The target is large ribosomal subunit protein uL11: MAKKVAGQLKLQVKAGSANPSPPIGPALGQRGINIMEFCKAFNAATQEMEKGMPIPVVITYYQDKSFTFAMKQPPMTYWLKKEAKITSGSKTPGKGAKVGSITKAQVKTIAEAKMKDLNAADIEGAMAMVEGSARAMGLEVVG

The starting design is a 67-residue minibinder: GGSREERRHLREALAFARAEEERQRRRVLRALRSGRVSREEIIRLKIALMDARSKREFYARELREAQ

The two are predicted to dock like this:
């Protein structure tokens, strides 16, 4: 008897910190998925990760109320924030003000880590994507 | 294109994330206008704002892709 997919649900959940609060609880509960079962499984699967790391999750749920989930790499902004030298401009609210800087070497490190999730043909393309994201969040690319 | 149910979820998640980002933005502005908040605390507040913005951008992107 093959399981039939009832749908998919996309969430961003912090590693080690899944709990029934919105949006997790309402999203799962409305679809009949056991909220605590998911939270326990996700927290166990992320126990070795840095706590609080934002993980994109695709939950596939089935007509029998069972589920599986797949975790993707953290969003680009997490890696950029972690690697970047954050500077505080005391003047605010500067929409165009830089919040920090990042080097090409750090860009390469992030691109290598994100390679599987990026739709890039090679490392140079992946690096270009990372640099674009860095500039969009207010980082200066140096080096 | 996502289903109508998926789009509804994403709209609700996005609304929640927008409110959280706006709250964090106000905290940063209040701290800077006060002039009495330490540099370390301002940095923590700006990091919290970046986190909230990232989550809002995630749901906004997913909603655009589901439409």
């Amino acid at each position: 008897m093959a399981k039939k997919v009832a749908g998919q649900l996309k969430l961003q959940v912090k590693a080690g910190s899944a709990n029934p609060s919105p949006p997790i609880g309402p999203a799962l509960g409305q679809r009949g998925i056991n909220i605590m079962e998911f939270c326990k499984a996700f927290n166990a699967a992320t126990q070795e990760m840095e706590k609080g790391m934002p993980i994109p999750v695709v939950i596939t749920y089935y007509q029998d109320k069972s589920f599986t989930f797949a975790m993707k790499q953290p969003p680009m902004t997490y890696w950029l924030k972690k690697e970047a030298k954050i500077t505080s401009g005391s003047k605010t609210p500067g929409k165009g003000a830089k919040v920090g800087s990042i080097t090409k070497a750090q860009v390469k490190t992030i691109a290598e880590a994100k390679m599987k999730d990026l739709n890039a043909a090679d490392i140079e393309g992946a690096m270009a994507m990372v640099e674009g994201s860095a500039r969009a969040m207010g980082l200066e690319v140096v080096g | 294109g996502g289903s109508r149910e998926e789009r509804r979820h994403l709209r609700e998640a996005l609304a929640f994330a927008r409110a959280e980002e706006e709250r964090q933005r106000r905290r940063v502005l209040r701290a800077l206008r006060s002039g009495r908040v330490s540099r370390e605390e301002i940095i923590r507040l700006k990091i919290a704002l970046m986190d909230a913005r990232s989550k809002r951008e995630f749901y906004a992107r997913e909603l655009r892709e589901a439409q």

The site includes target strand residues L9 to Q12, helix residues such as R31, T77, K81 and M137, and loops around P22, I86 and V99. The binder meets it with two helices. Every structure and change in binding here is computed, not observed. Each trial alters the template, meaning the best design so far.

Binder L29, in the first helix, has no steady target contact. How does L29M rate as a modification? Neutral, most likely, so the template stays. Methionine finds no partner either, which probably explains the tie, although binder R8 now lies near the like charge of target R31.

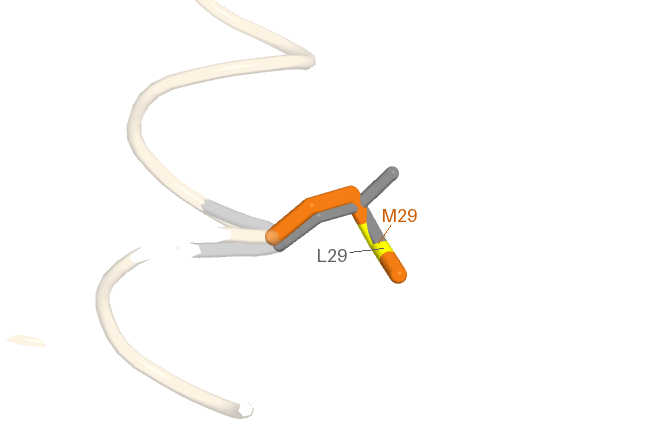
L29M, with the old binder overlaid on the new pose and no target residue near enough to draw; close-ups show old side chains gray, new ones orange and target residues blue. Each close-up shows one of several predicted models, with close polar atoms joined by dashes; the text goes by what most predictions agree on, which may be fewer bonds.

Binder E5, early in that helix, lies against target R31, forming a salt bridge and a backbone hydrogen bond. Is predicted binding lower or higher after E5Y? Far lower, with no reliable placement of the binder. Tyrosine lacks the negative charge that seems to hold this end against the arginine.

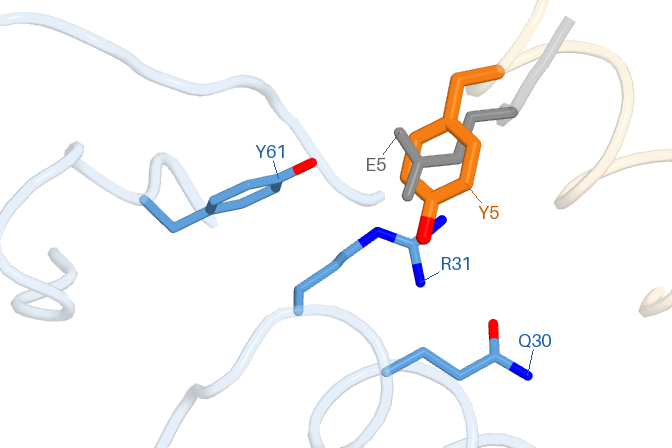
E5Y beside target Q30, R31 and Y61.

Binder L32 and K46 have no steady contacts, while E62, in the second helix, forms a salt bridge with target K10. Is complex formation favoured or disfavoured by L32F+K46R+E62K? Strongly disfavoured in the model, which finds no convincing pose. Putting lysine opposite lysine is a plausible cause, but the three substitutions cannot be separated.

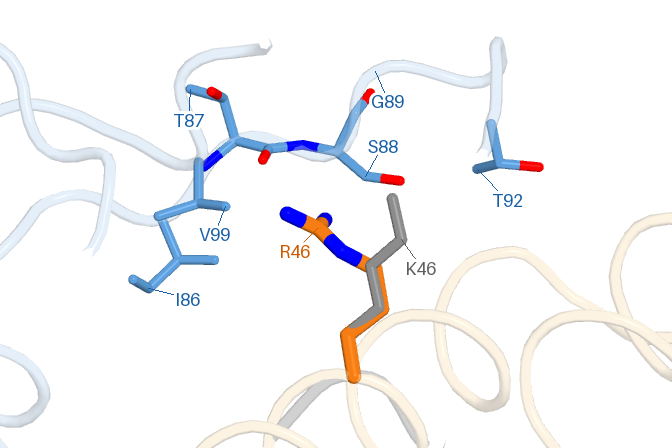
K46R, overlaid on the template's pose, near target I86 to G89, T92 and V99.

Binder H9 rests against target L9 and L11 and hydrogen-bonds to the backbone of K10. What, briefly, does H9M do to binding? It is predicted to impair it severely, leaving the pose uncertain. Methionine can cover leucines, but probably cannot replace histidine's bond to the strand.

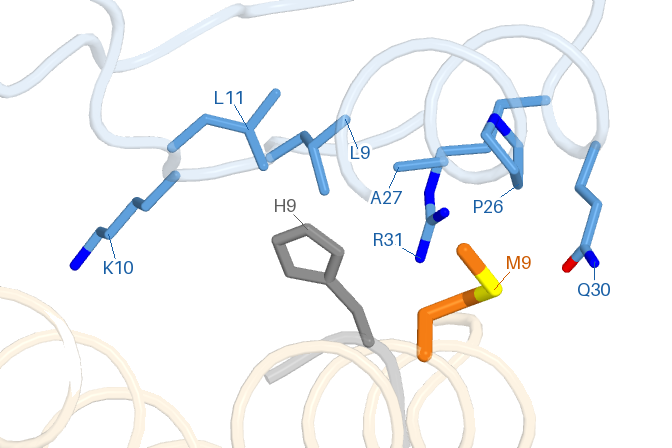
H9M with target L9, K10, L11, Q30 and R31.

Binder Y59, in the second helix, covers target L11 and hydrogen-bonds to the backbone of Q12. Does Y59D make a better, worse or equivalent binder? A much worse one, by prediction, with no dependable pose. Short, charged aspartate presumably supplies neither the ring's surface nor its reach.

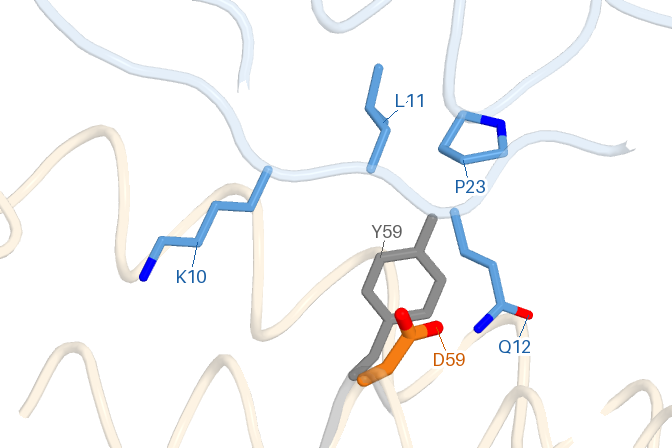
Y59D, overlaid on the template's pose, beside target K10, L11, Q12 and P23.

Also in the second helix, binder I47 grazes target K81, and R53 has no steady partner. Is I47V+R53S good or bad for binding? Good, the model says, and this becomes the template. V47 sits against target I86, while S53 makes no steady contact. The new packing or the removal of a long, charged side chain could be responsible.

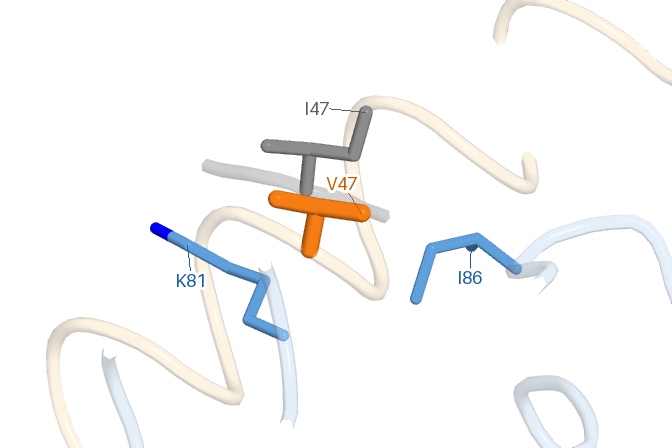
I47V with target K81 and I86.

Binder Y59 still holds target L11 and Q12. How does Y59L rate? Very harmful, most likely, and the pose becomes unreliable. Leucine suits a nonpolar neighbour, so greasiness alone appears insufficient without tyrosine's ring and hydroxyl.

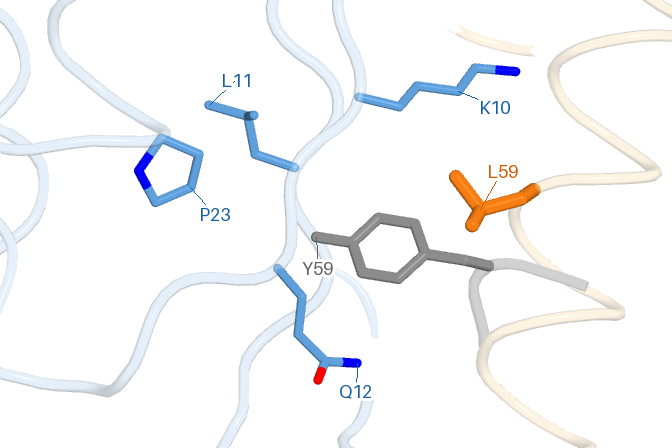
Y59L beside target K10, L11, Q12 and P23.

Binder E6 hydrogen-bonds to the backbone of target K10, binder L10 brushes the same lysine, and Y59 lies over L11. Is predicted binding lower or higher after E6V+L10Y+Y59I? Much lower, with no trustworthy pose. Two hydrogen-bonding side chains disappear at once, and losing Y59 may be enough by itself.

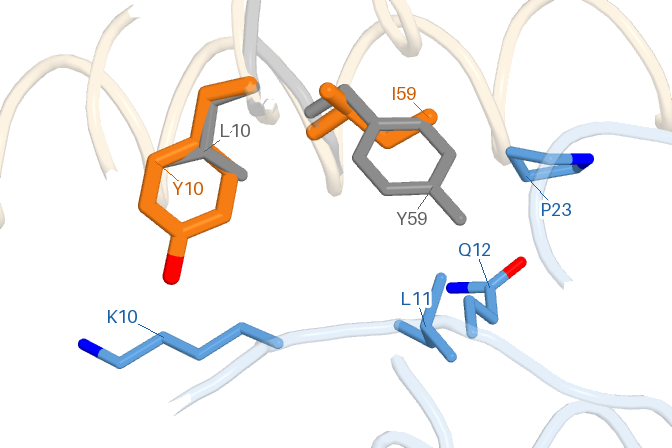
Y59I and L10Y, overlaid on the template's pose, near target K10 to Q12 and P23.

Binder D51 pairs with target K81, while F58, next to Y59, nestles against target L11, Q12 and P56. Is the complex favoured or disfavoured by D51S+F58Y+Y59L? Heavily disfavoured, by prediction, and no clear pose emerges. Y59L does comparable damage alone, so we learn little about the other two.

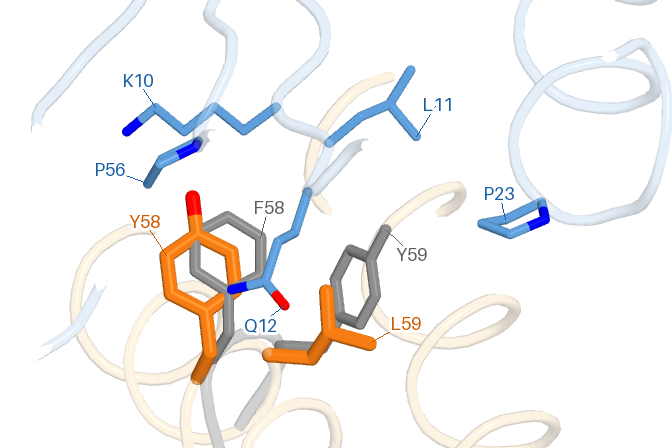
F58Y and Y59L, overlaid on the template's pose, near target L11, Q12 and P56.

Binder F58 keeps its place against target L11, Q12 and P56. What does F58I do to binding? It is expected to impair it greatly, as the binder has no settled position. A smaller, branched side chain probably cannot span the patch as a flat ring does.

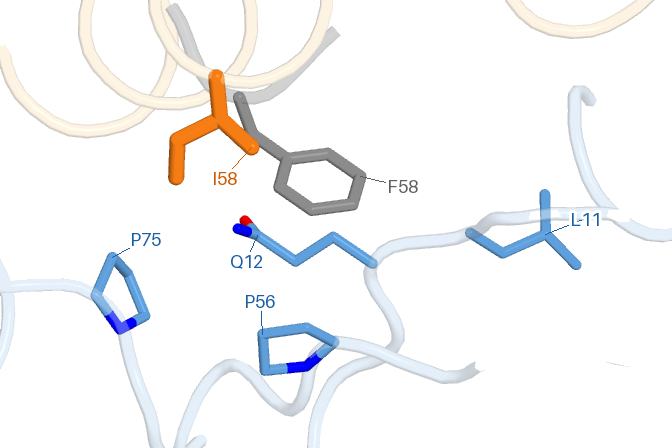
F58I, overlaid on the template's pose, with target L11, Q12, P56 and P75.

Binder V47 leans on target I86. Does V47I give a better, worse or equivalent binder? A better one, the model predicts, and it becomes the template. Isoleucine keeps that contact, perhaps filling the space more fully, and binder L29 now reaches target A97. Only R53S now separates the template from the start, so the earlier gain seems to belong to that substitution.

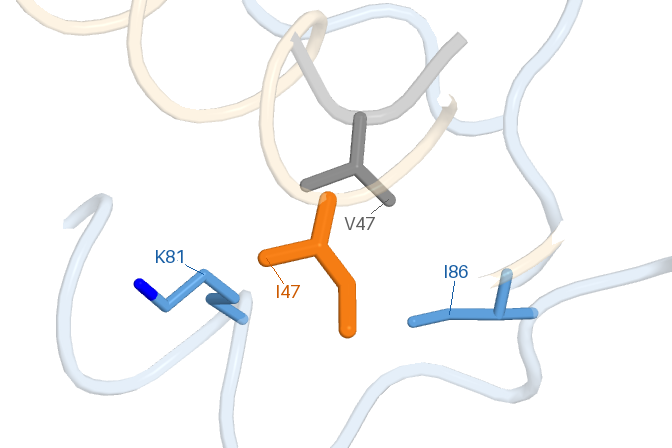
V47I with target K81 and I86.

In this template, binder H9 touches target L9 and bonds to the K10 backbone. Binder K46 now lies along target I86, T87 and V99, hydrogen-bonding to T87. Is H9M+K46M good or bad for binding? Very bad, computationally, with no credible pose. Both positions lose polar side chains, but H9M is already damaging alone, so the cost of K46M is unknown.

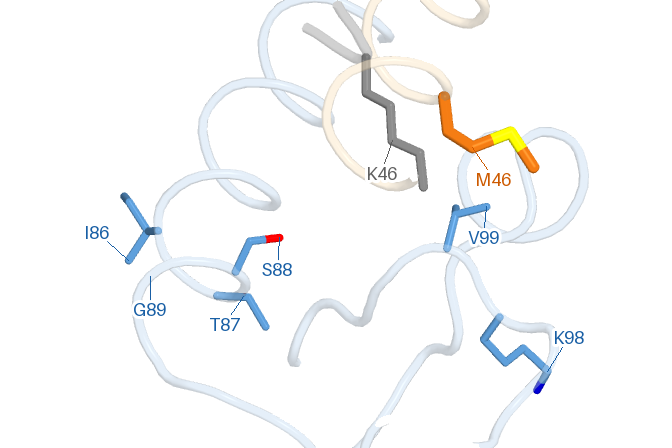
K46M near target I86 to G89, K98 and V99.

Binder I47 meets target I86, and E62 pairs with target K10. How does I47D+E62G rate? Very harmful, most likely. The binder shifts, leaving D47 just grazing K81 and G62 just grazing K10. Binder F58 and E65 pick up target K10, but L29 loses A97, and R39 and I42 lose S88. A charge beside nonpolar I86 and the loss of E62's salt bridge may both contribute.

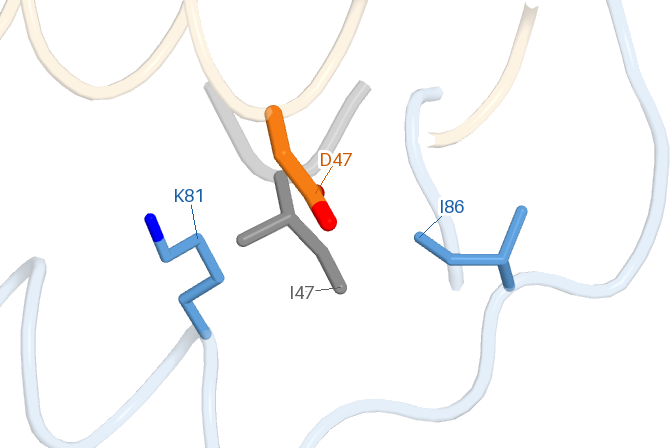
I47D with target K81 and I86.

Binder R25, in the first helix, skims target G96 and A97, while S54, in the second, sits against target T77 and hydrogen-bonds to it. Is predicted binding lower or higher after R25Y+S54K? Far lower, and the placement is doubtful. Lysine may be too long for serine's spot, though R25Y could share the blame.

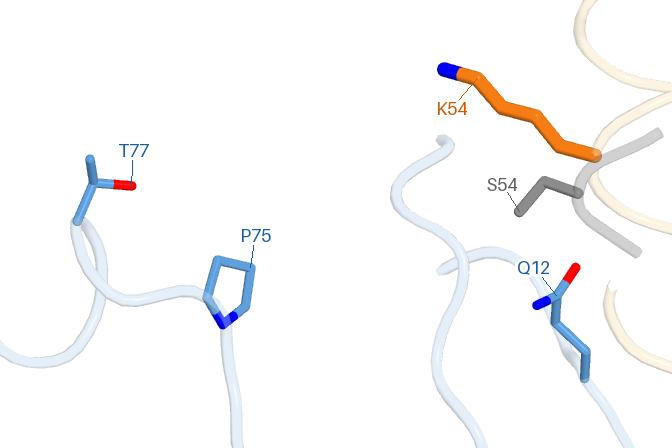
S54K near target Q12, P75 and T77.

In the first helix, binder A13 lightly touches target P23, and F16 rests on target P22. Is the complex favoured or disfavoured by A13M+F16R? Strongly disfavoured in the model, with no reliable pose. Methionine may crowd the prolines, or arginine may be a poor replacement for a nonpolar ring.

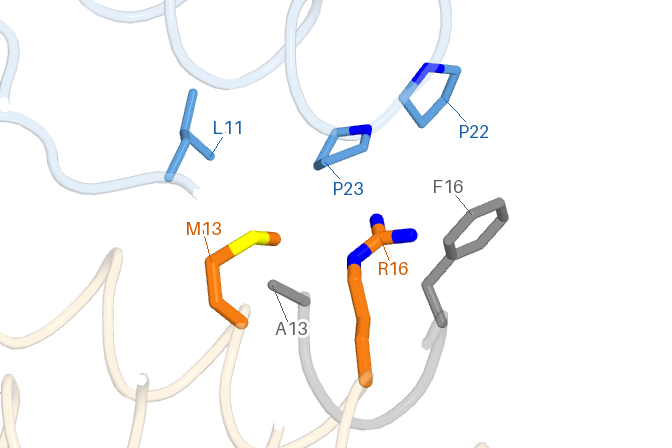
A13M and F16R beside target L11, P22 and P23.

Binder E6 now forms a salt bridge with target K10, and S53 lies against target M137. What does E6W+S53K do to binding? It is predicted to impair it badly, leaving the pose unresolved. Either the lost salt bridge or the return of a positive charge to position 53 could account for this.

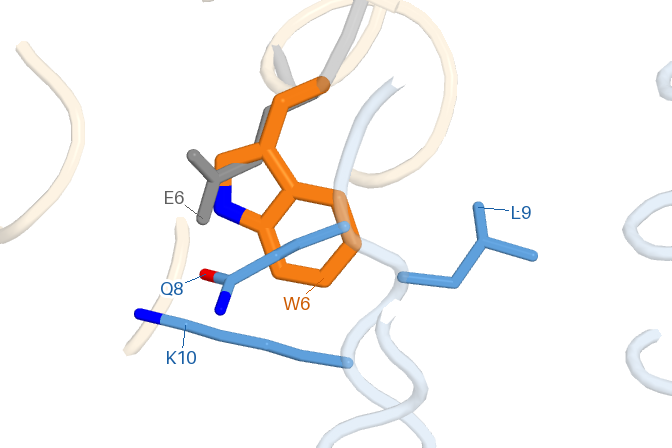
E6W, overlaid on the template's pose, near target Q8, L9 and K10.

Binder L10 has only a glancing contact with target K10. Is the L10I variant better, worse or equivalent? Much worse, by prediction, and without a convincing pose. The contacts do not explain this, though isoleucine's branching near the backbone may suit the helix less well.

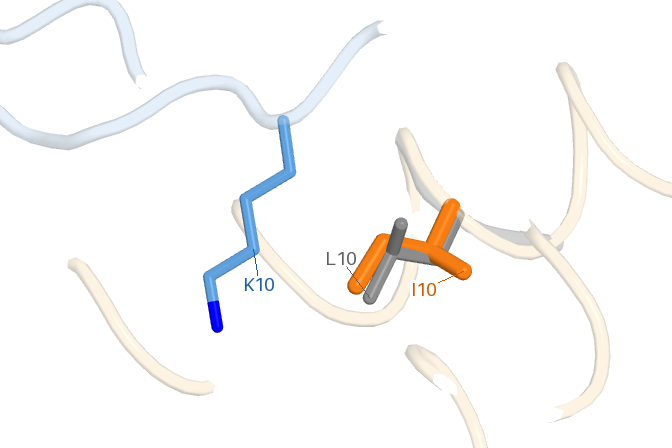
L10I, overlaid on the template's pose, beside target K10.

Binder Y59 holds target L11 and Q12, and E62 holds target K10. Is Y59D+E62Y good or bad for binding? Very bad, in the model, which cannot place the binder with confidence. A tyrosine one turn along apparently does not make up for the one removed, and a salt bridge goes too.

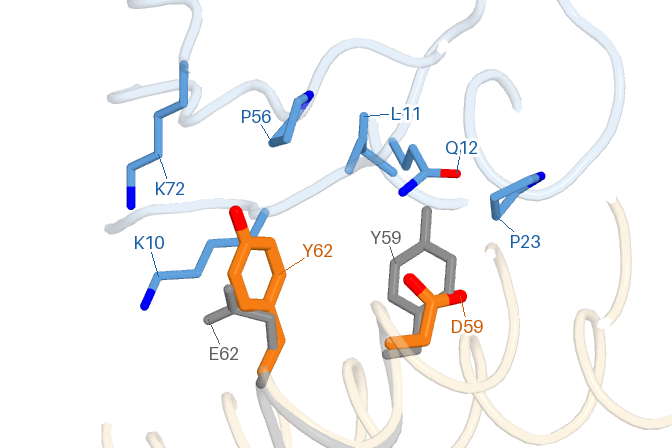
E62Y and Y59D, overlaid on the template's pose, near target K10 to Q12, P56 and K72.

Along the second helix, binder L49 touches target V99, S53 touches M137, and K55 only brushes Q12. How does L49Y+S53M+K55D rate? Beneficial, most likely, and all three are kept. Y49 and M53 retain those partners, and D55 hydrogen-bonds to Q12. Binder D51, S54 and F58 gain contacts with target K14, Q12 and K10 respectively, while binder R56 loses its bond to the A136 backbone. Fuller nonpolar packing and the new hydrogen bonds may both help, but no single substitution can be credited.

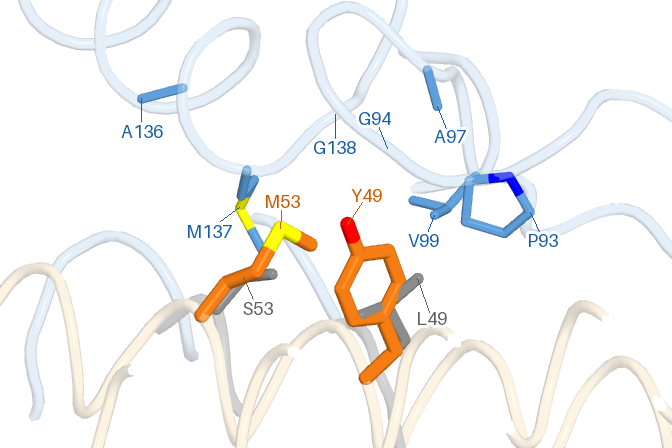
S53M and L49Y near target P93, A97, V99 and M137.

This design is the best overall, differing from the start by L49Y+R53M+K55D. It has a confidently modelled interface and is predicted to bind far better than the start: GGSREERRHLREALAFARAEEERQRRRVLRALRSGRVSREEIIRLKIAYMDAMSDREFYARELREAQ

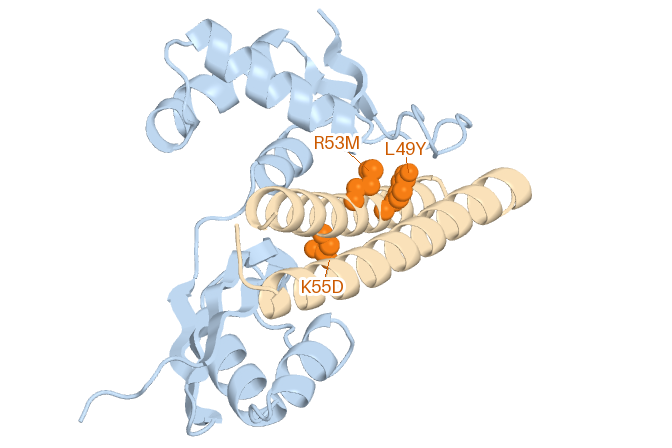
The final complex, with the target pale blue, the binder pale orange and side chains that differ from the start as orange spheres.

What, then, does this target want? Along its L9 to Q12 strand, the predictions favour binder rings: H9 and Y59, which combine packing with hydrogen bonds to the target backbone, and F58, which reaches target P56. They also favour an acid at binder position 5, facing target R31. The best model adds binder E6 and E62 against target K10, and D51 against K81, though none of these is tested alone.

Across target I86, V99 and M137, the predictions favour a largely nonpolar face of binder I47, Y49, M50 and M53, with isoleucine preferred to valine at 47. With less direct evidence, they support binder K46 bonding to the target's T87 loop, F16 on P22 and P23, and short, polar S54 and D55 near Q12. They argue against replacing the rings at 9, 58 and 59 with aliphatic side chains, removing the acid at 5, putting a positive charge at 53, or assuming that a lightly touching residue such as binder L10 is free to change.